Side-chain requirements of a nanobody against a Salinivibrio UPF0033 protein

The site on the UPF0033 domain-containing protein from Salinivibrio poses a problem of mixed chemistry. Its largely helical surface sets leucine, methionine and proline close to both acidic and basic side chains, so a binder has to cover nonpolar surface without leaving nearby charges stranded.

The target sequence was: MECQTLDLRAHVCPMALLLAKRAAASLRAGEQLVILLGDQGAKNDIPTYFTREGFTIAWLDTPASRLHVTKQ

The starting binder, a 123-residue nanobody (VHH), was: QVQLVESGGGLVQAGGSLRLSCAASGRSISSYTMAWFRQAPGKEREFVAAVDLIDFTDYADSVKGRFTISRDNAKNTVFLQMNSLKPEDTAVYYCAAGSHFVSYDRASDYAYWGQGTQVTVSS

Folding the sequences together gives this model.
Amino acid sequence: MECQTLDLRAHVCPMALLLAKRAAASLRAGEQLVILLGDQGAKNDIPTYFTREGFTIAWLDTPASRLHVTKQ
Amino acid sequence: QVQLVESGGGLVQAGGSLRLSCAASGRSISSYTMAWFRQAPGKEREFVAAVDLIDFTDYADSVKGRFTISRDNAKNTVFLQMNSLKPEDTAVYYCAAGSHFVSYDRASDYAYWGQGTQVTVSS
């Protein structure tokens, strides 16, 4: 499966998180999503949510703007 | 603060249908993730279905294809349409409300709860 990219740079929470949750709902185990984030609130909330949900996450860049999410 | 009152429970034969309603007051449900949970005697409360602020839905595997959650923001009410009912669906059904940050199936994430409505499915 190709890694999907979700661009949320124009969104703030709660919408940013809700859209991220919807996109991640279609992931099967081992599938990946790269999320582009602009809003600082979203950069705090989205990694927090996915970590709590058991996804593996990593920032792909510095300063942080591209979040790599893998469904376990 | 939001208050939730469930209704529509009852006794039904296996294979039958029921529609549960959850009337909310105090605040608009448009700002919440709304969910149904159920609890059978001697069992843990279990997730049934949720609908979030942008109408994305999630269902427990045991009810997929048989149950449908929906909401009517104008009536401030959430529904659970239950079809093809089985004796194992017998439980007290609870309506719950939580923020956009909840995990859909995690009961402890939901802040507001109704008192429940009994559903009994006879064989």

Residues are numbered sequentially along each chain, without an antibody numbering scheme. Every structure and binding effect described here was predicted by computation, and none was measured.

In the starting model, the binder's CDR2 loop lay against target M15, L18, R22 and A25, while CDR3 reached from target P14 and K21 across to R52 and E53. Each step mutated the current lead, initially the starting design, and was compared with it.

The first step made H100L/Y104W in CDR3. Binder H100 had packed against target P14 and L18, with a backbone hydrogen bond to K21, and Y104 had rested on K21. The variant was predicted to bind far more weakly than the current lead. It could not be placed reliably on the target, and the two mutations could not be judged separately.

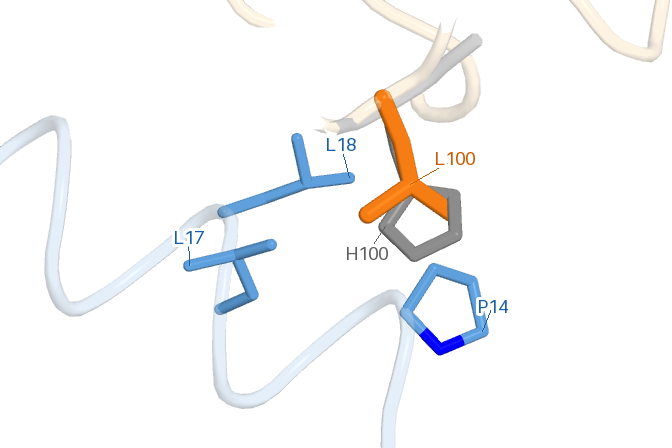
H100L near target P14, L17 and L18, with the old side chain in gray, the new one in orange and target residues in blue. The close-ups each come from a single predicted structure, whose polar contacts are dashed; the text goes by what most predictions agree on, which may be fewer bonds.

D109Y replaced the CDR3 aspartate that formed a salt bridge with target R52. With it in place, the modelled target was engaged far less well. No dependable pose emerged. Tyrosine carries no charge to pair with arginine, so loss of the bridge was a plausible cause.

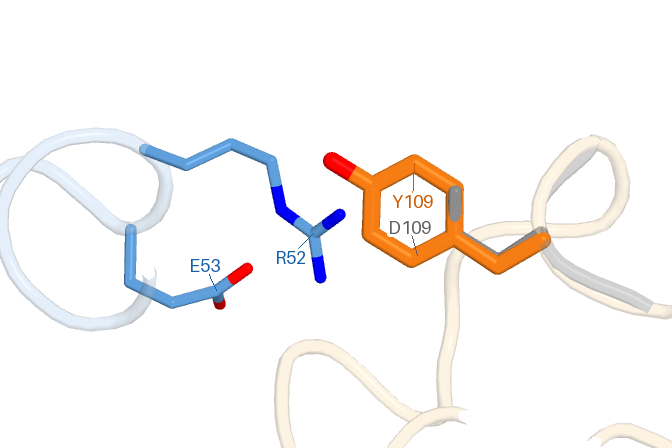
D109Y, laid onto the earlier design's pose, with target R52 and E53.

I54L altered a CDR2 residue that packed against target M15 and L18. Against the current lead, it lost on predicted binding, and its pose was uncertain. Leucine matches isoleucine in size and hydrophobicity, which suggested that the position of the branch mattered, either for fit or for loop shape.

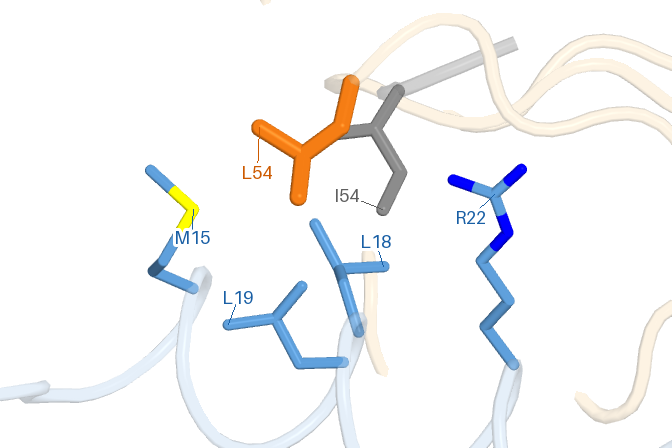
I54L with target M15, L18, L19 and R22.

D109I put a branched hydrocarbon in place of the binder's salt-bridge partner for target R52. When it was applied, predicted binding weakened sharply, again without a trustworthy pose. Neither an aromatic nor an aliphatic residue had stood in for aspartate, consistent with a need for negative charge here.

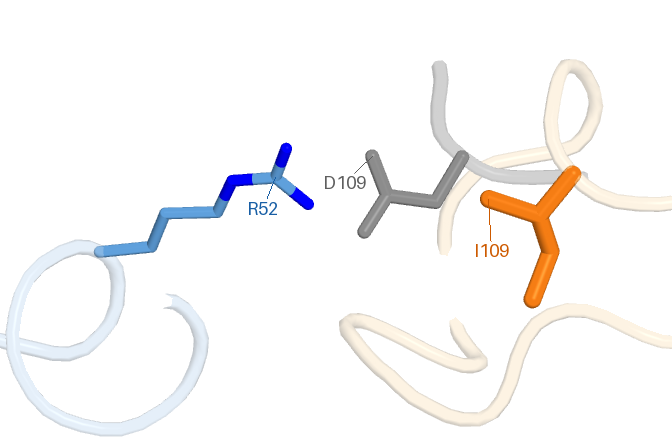
D109I with target R52.

D52V changed a CDR2 aspartate that lay against target L18. The variant was expected to show much weaker binding than the current lead, and the model did not settle on a placement. Valine would ordinarily suit a leucine neighbour, so that contact did not explain the loss. The aspartate may have helped to shape the binder's own loops.

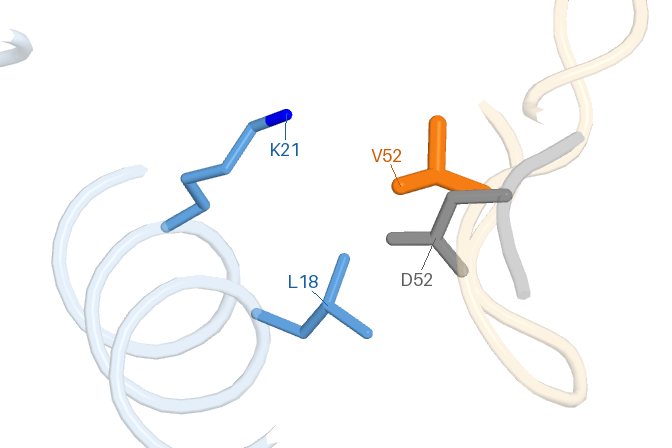
D52V, laid onto the earlier design's pose, with target L18 and K21.

H100Y enlarged the CDR3 ring that touched target P14 and L18 and whose backbone bonded to K21. With tyrosine in place, the target was predicted to be better engaged, and the variant became the current lead. Y100 packed against target C13, P14 and L17, kept the backbone bond and added a hydrogen bond to D45. The longer side chain apparently covered nonpolar surface while bringing its hydroxyl within reach of the carboxylate.

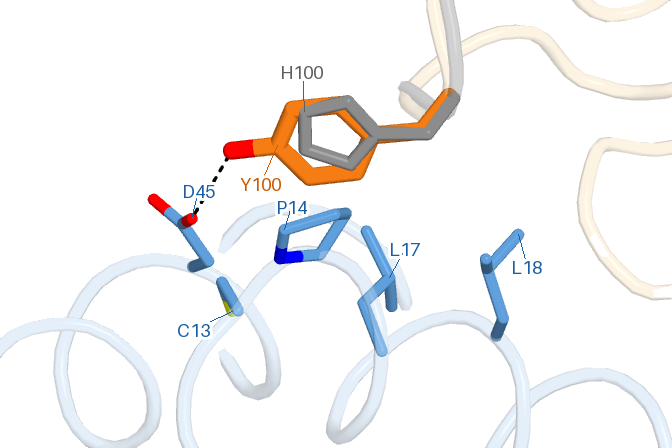
H100Y with target C13, P14, L17, L18 and D45.

L53Y introduced an aromatic ring where the binder's CDR2 leucine met target L18. It lost to the current lead on computed binding and was not kept. Y53 still touched L18 and also reached P14, so the contacts offered no explanation. A wider footprint was not in itself an advantage.

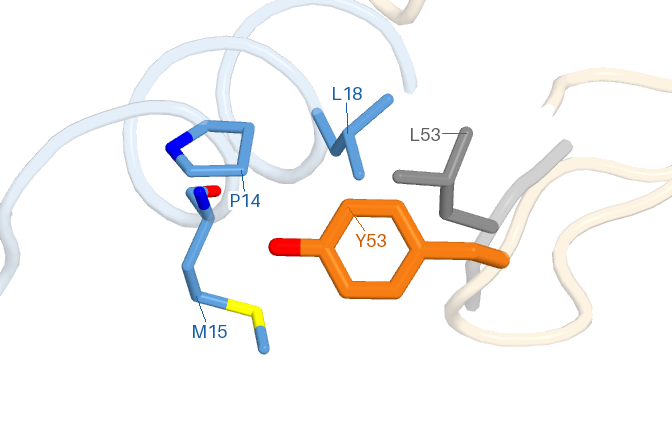
L53Y with target P14, M15 and L18.

S103I replaced a CDR3 serine that hydrogen-bonded to target E53. When it was applied, predicted binding strengthened greatly, and the mutation joined H100Y in the current lead. I103 packed against target Y49, R52 and E53. Binder R106 gave up its salt bridge with target E53 and bonded to the backbone of R52. Covering the tyrosine ring and the hydrocarbon stems of the charged residues was probably worth more than the exposed polar pairings that were lost.

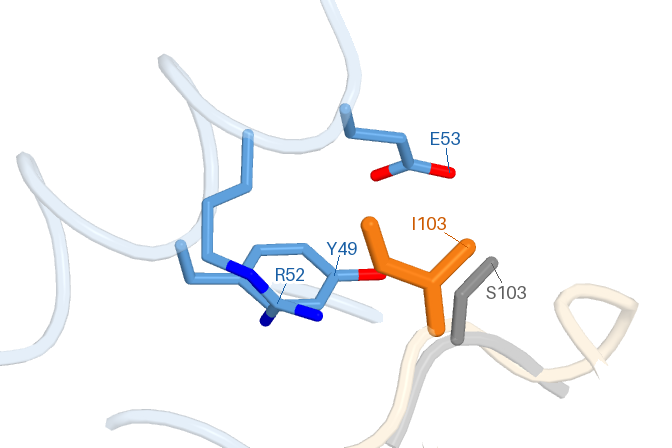
S103I with target Y49, R52 and E53.

L53G/Y100F removed the binder side chain resting on target L18, along with the hydroxyl of the tyrosine that bonded to D45. The variant was predicted to bind more weakly than the current lead. G53 only grazed L18. F100 packed against target C13, P14, L17 and L18 and retained the backbone bond to K21, but had no bond to D45. Either loss could have been responsible.

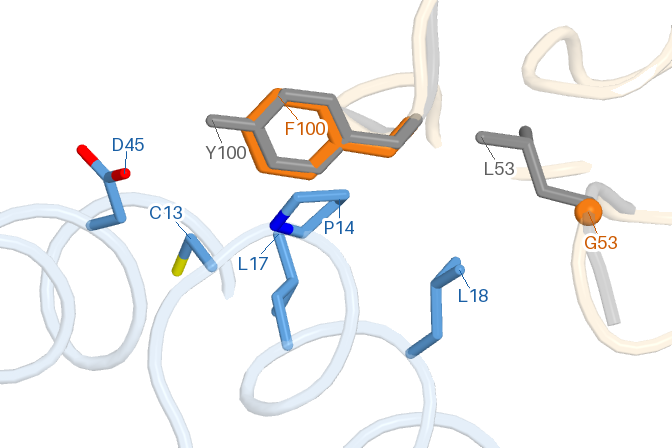
L53G/Y100F with target C13, P14, L17, L18 and D45.

L53E/F101K introduced a charge into each loop. Binder L53 had touched target L18, while F101 had packed against L17, D45, T48, Y49 and R52 and bonded through its backbone to R52. With both mutations in place, the modelled target was engaged better, and both were carried forward. Binder E53 stayed against L18, Y100 gained contact with L18, and K101 merely brushed target L17, K21, D45, Y49 and R52. The contacts did not readily account for a gain after so much aromatic packing was surrendered, and neither mutation could be credited alone.

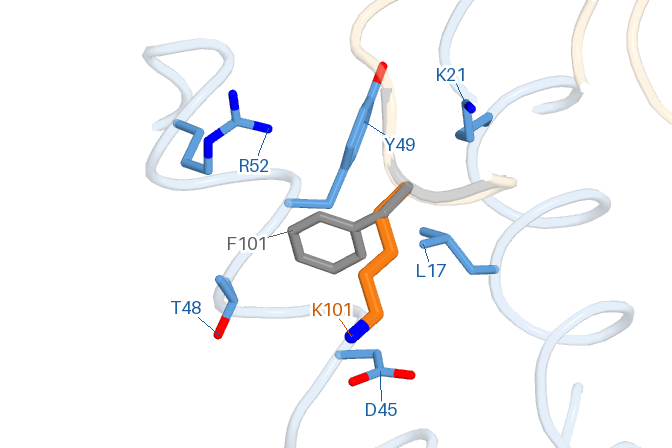
F101K with target L17, K21, D45, T48, Y49 and R52.

F56Y/I103T added a hydroxyl to the CDR2 ring lying on target R22 and A25, and another at the CDR3 position covering Y49, R52 and E53. The pair lost heavily to the current lead on predicted binding. Y56 kept the old contacts, and binder I54 gained contacts with target L19 and R22. T103, however, touched only target E53, to which it hydrogen-bonded, and binder R106 lost its bond to the R52 backbone. Reduced nonpolar cover at 103 was the likelier cause, although it was not isolated.

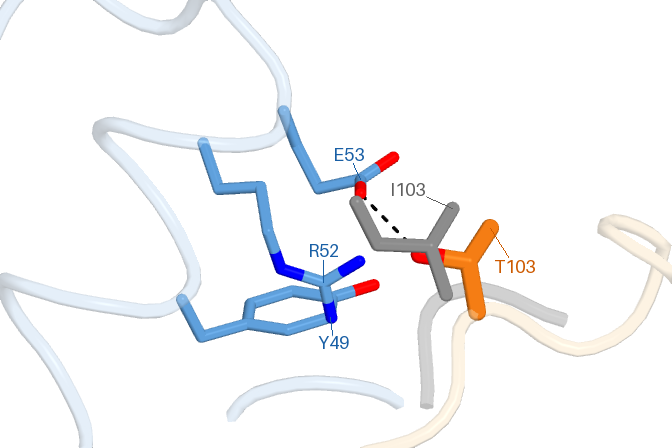
I103T with target Y49, R52 and E53.

Y100L replaced the binder ring that now spanned target C13, P14, L17 and L18 and bonded to D45. When it was applied, computed binding fell steeply. L100 kept P14, L17 and the backbone bond to K21 but lost C13, L18 and D45. A new backbone bond from binder K101 to target R52 did not compensate. Hydrophobicity alone seemed insufficient without the reach and polar tip of tyrosine.

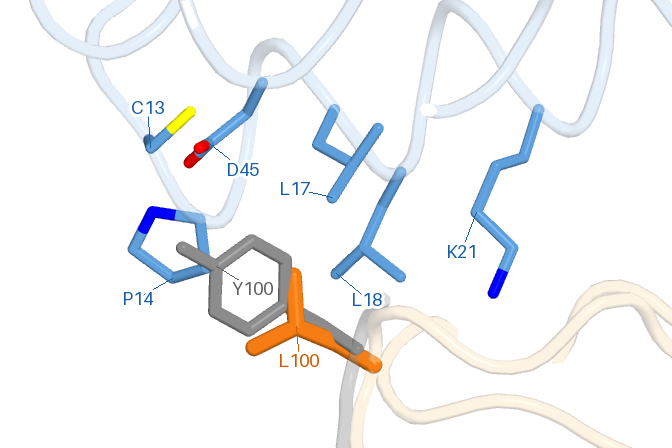
Y100L with target C13, P14, L17, L18, K21 and D45.

D52N/Y100F neutralized the binder aspartate beside target L18 and removed the hydroxyl that bonded to D45. The variant was expected to show far weaker binding than the current lead. No credible complex was obtained, so this step alone could not apportion the loss between two small chemical changes.

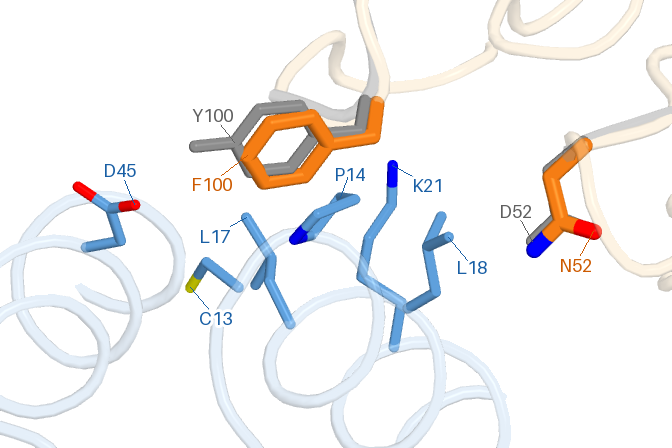
D52N/Y100F, laid onto the earlier design's pose, with target C13, P14, L17, L18, K21 and D45.

F56D exchanged the binder ring on target R22 and A25 for a carboxylate. With it in place, the target was predicted to be engaged about as well as before, and the current lead was retained. D56 left A25 but packed against R22 and formed a salt bridge with it. Binder I54 gained packing and a backbone bond to R22, while Y104 lost contact with target K21. The gains and losses apparently cancelled.

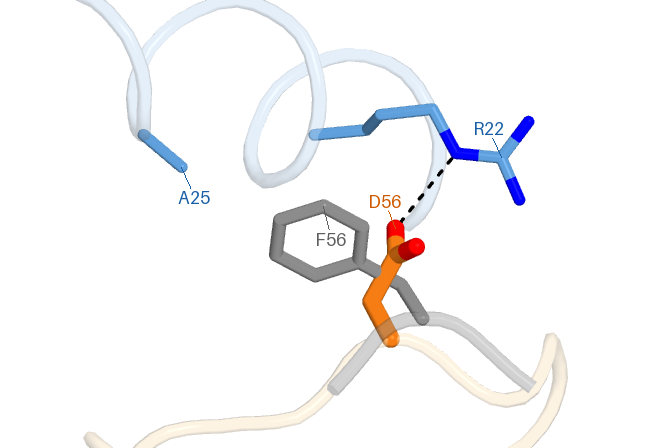
F56D with target R22 and A25.

F56L placed a smaller nonpolar side chain at the same binder position, where phenylalanine met target R22 and A25. It roughly tied with the current lead on predicted binding and was not adopted. L56 touched only R22, suggesting that neither the aromatic ring nor the A25 contact contributed much.

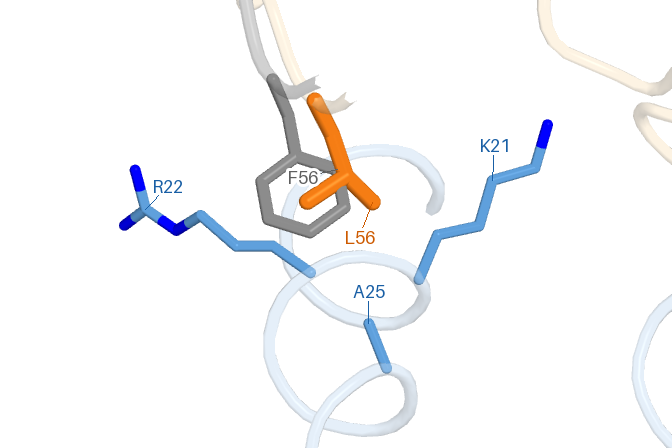
F56L with target K21, R22 and A25.

I103S restored the original serine where the binder's isoleucine covered target Y49, R52 and E53. When it was applied, modelled binding weakened. S103 recovered its hydrogen bond to target E53 but gave up the packing, supporting the inference that this patch rewarded nonpolar cover over a small hydrogen-bonding group.

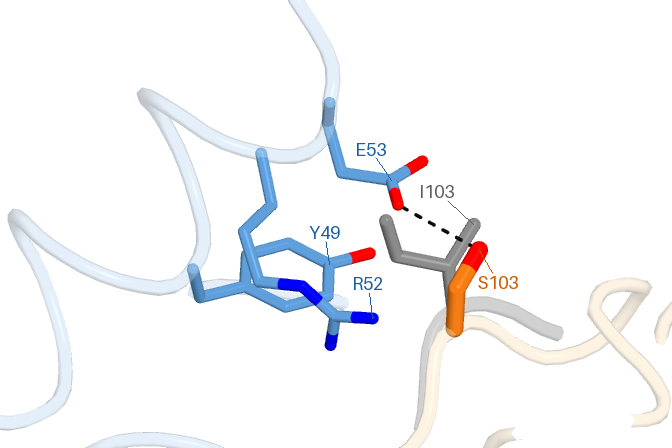
I103S with target Y49, R52 and E53.

D52N alone converted the binder carboxylate next to target L18 into an amide. The variant was predicted to bind far more weakly than the current lead, and its placement remained unresolved. This mutation was therefore enough to account for the large loss with D52N/Y100F. Since asparagine nearly preserves the shape of aspartate and valine had also fared badly, the carboxylate itself seemed important, although no charged partner was seen on the target.

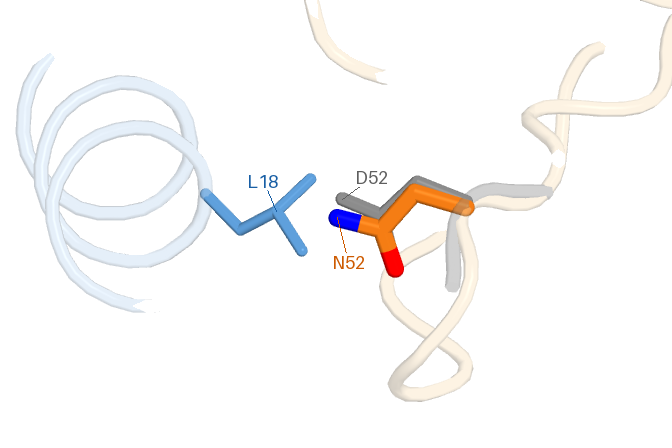
D52N, laid onto the earlier design's pose, with target L18.

The best design overall carried L53E/H100Y/F101K/S103I. It was predicted to bind far better than the starting nanobody, and its interface was modelled with confidence.

Its sequence was: QVQLVESGGGLVQAGGSLRLSCAASGRSISSYTMAWFRQAPGKEREFVAAVDEIDFTDYADSVKGRFTISRDNAKNTVFLQMNSLKPEDTAVYYCAAGSYKVIYDRASDYAYWGQGTQVTVSS

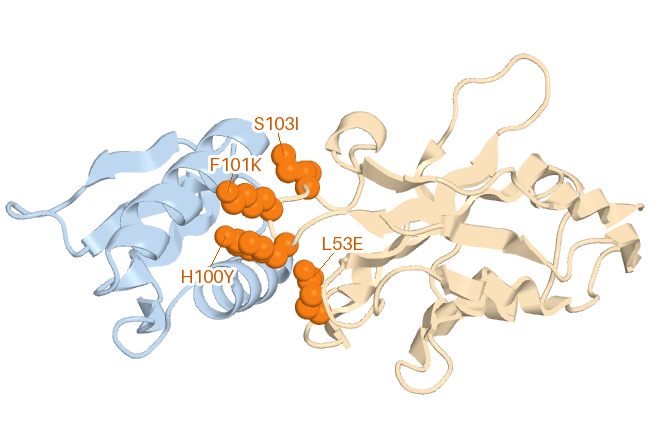
The final complex, with the target in pale blue, the binder in pale orange and the side chains that differ from the start as orange spheres.

Against this target, the predictions favored an interface carried by binder positions 100, 103, 109, 52 and 54. Position 100 did best as tyrosine, covering target C13, P14, L17 and L18 while bonding to D45. Position 103 called for a nonpolar side chain, here isoleucine, over target Y49, R52 and E53. Aspartate was preferred at 109, opposite target R52, and at 52, beside L18, as was isoleucine at 54 against M15 and L18. Position 56 tolerated phenylalanine, leucine or aspartate next to target R22, whereas glutamate at 53 and lysine at 101 were favored only as a tested pair. The predictions argued against removing the charge at binder 52 or 109, and against leucine at 54 or 100, tyrosine at 53 and a small polar residue at 103.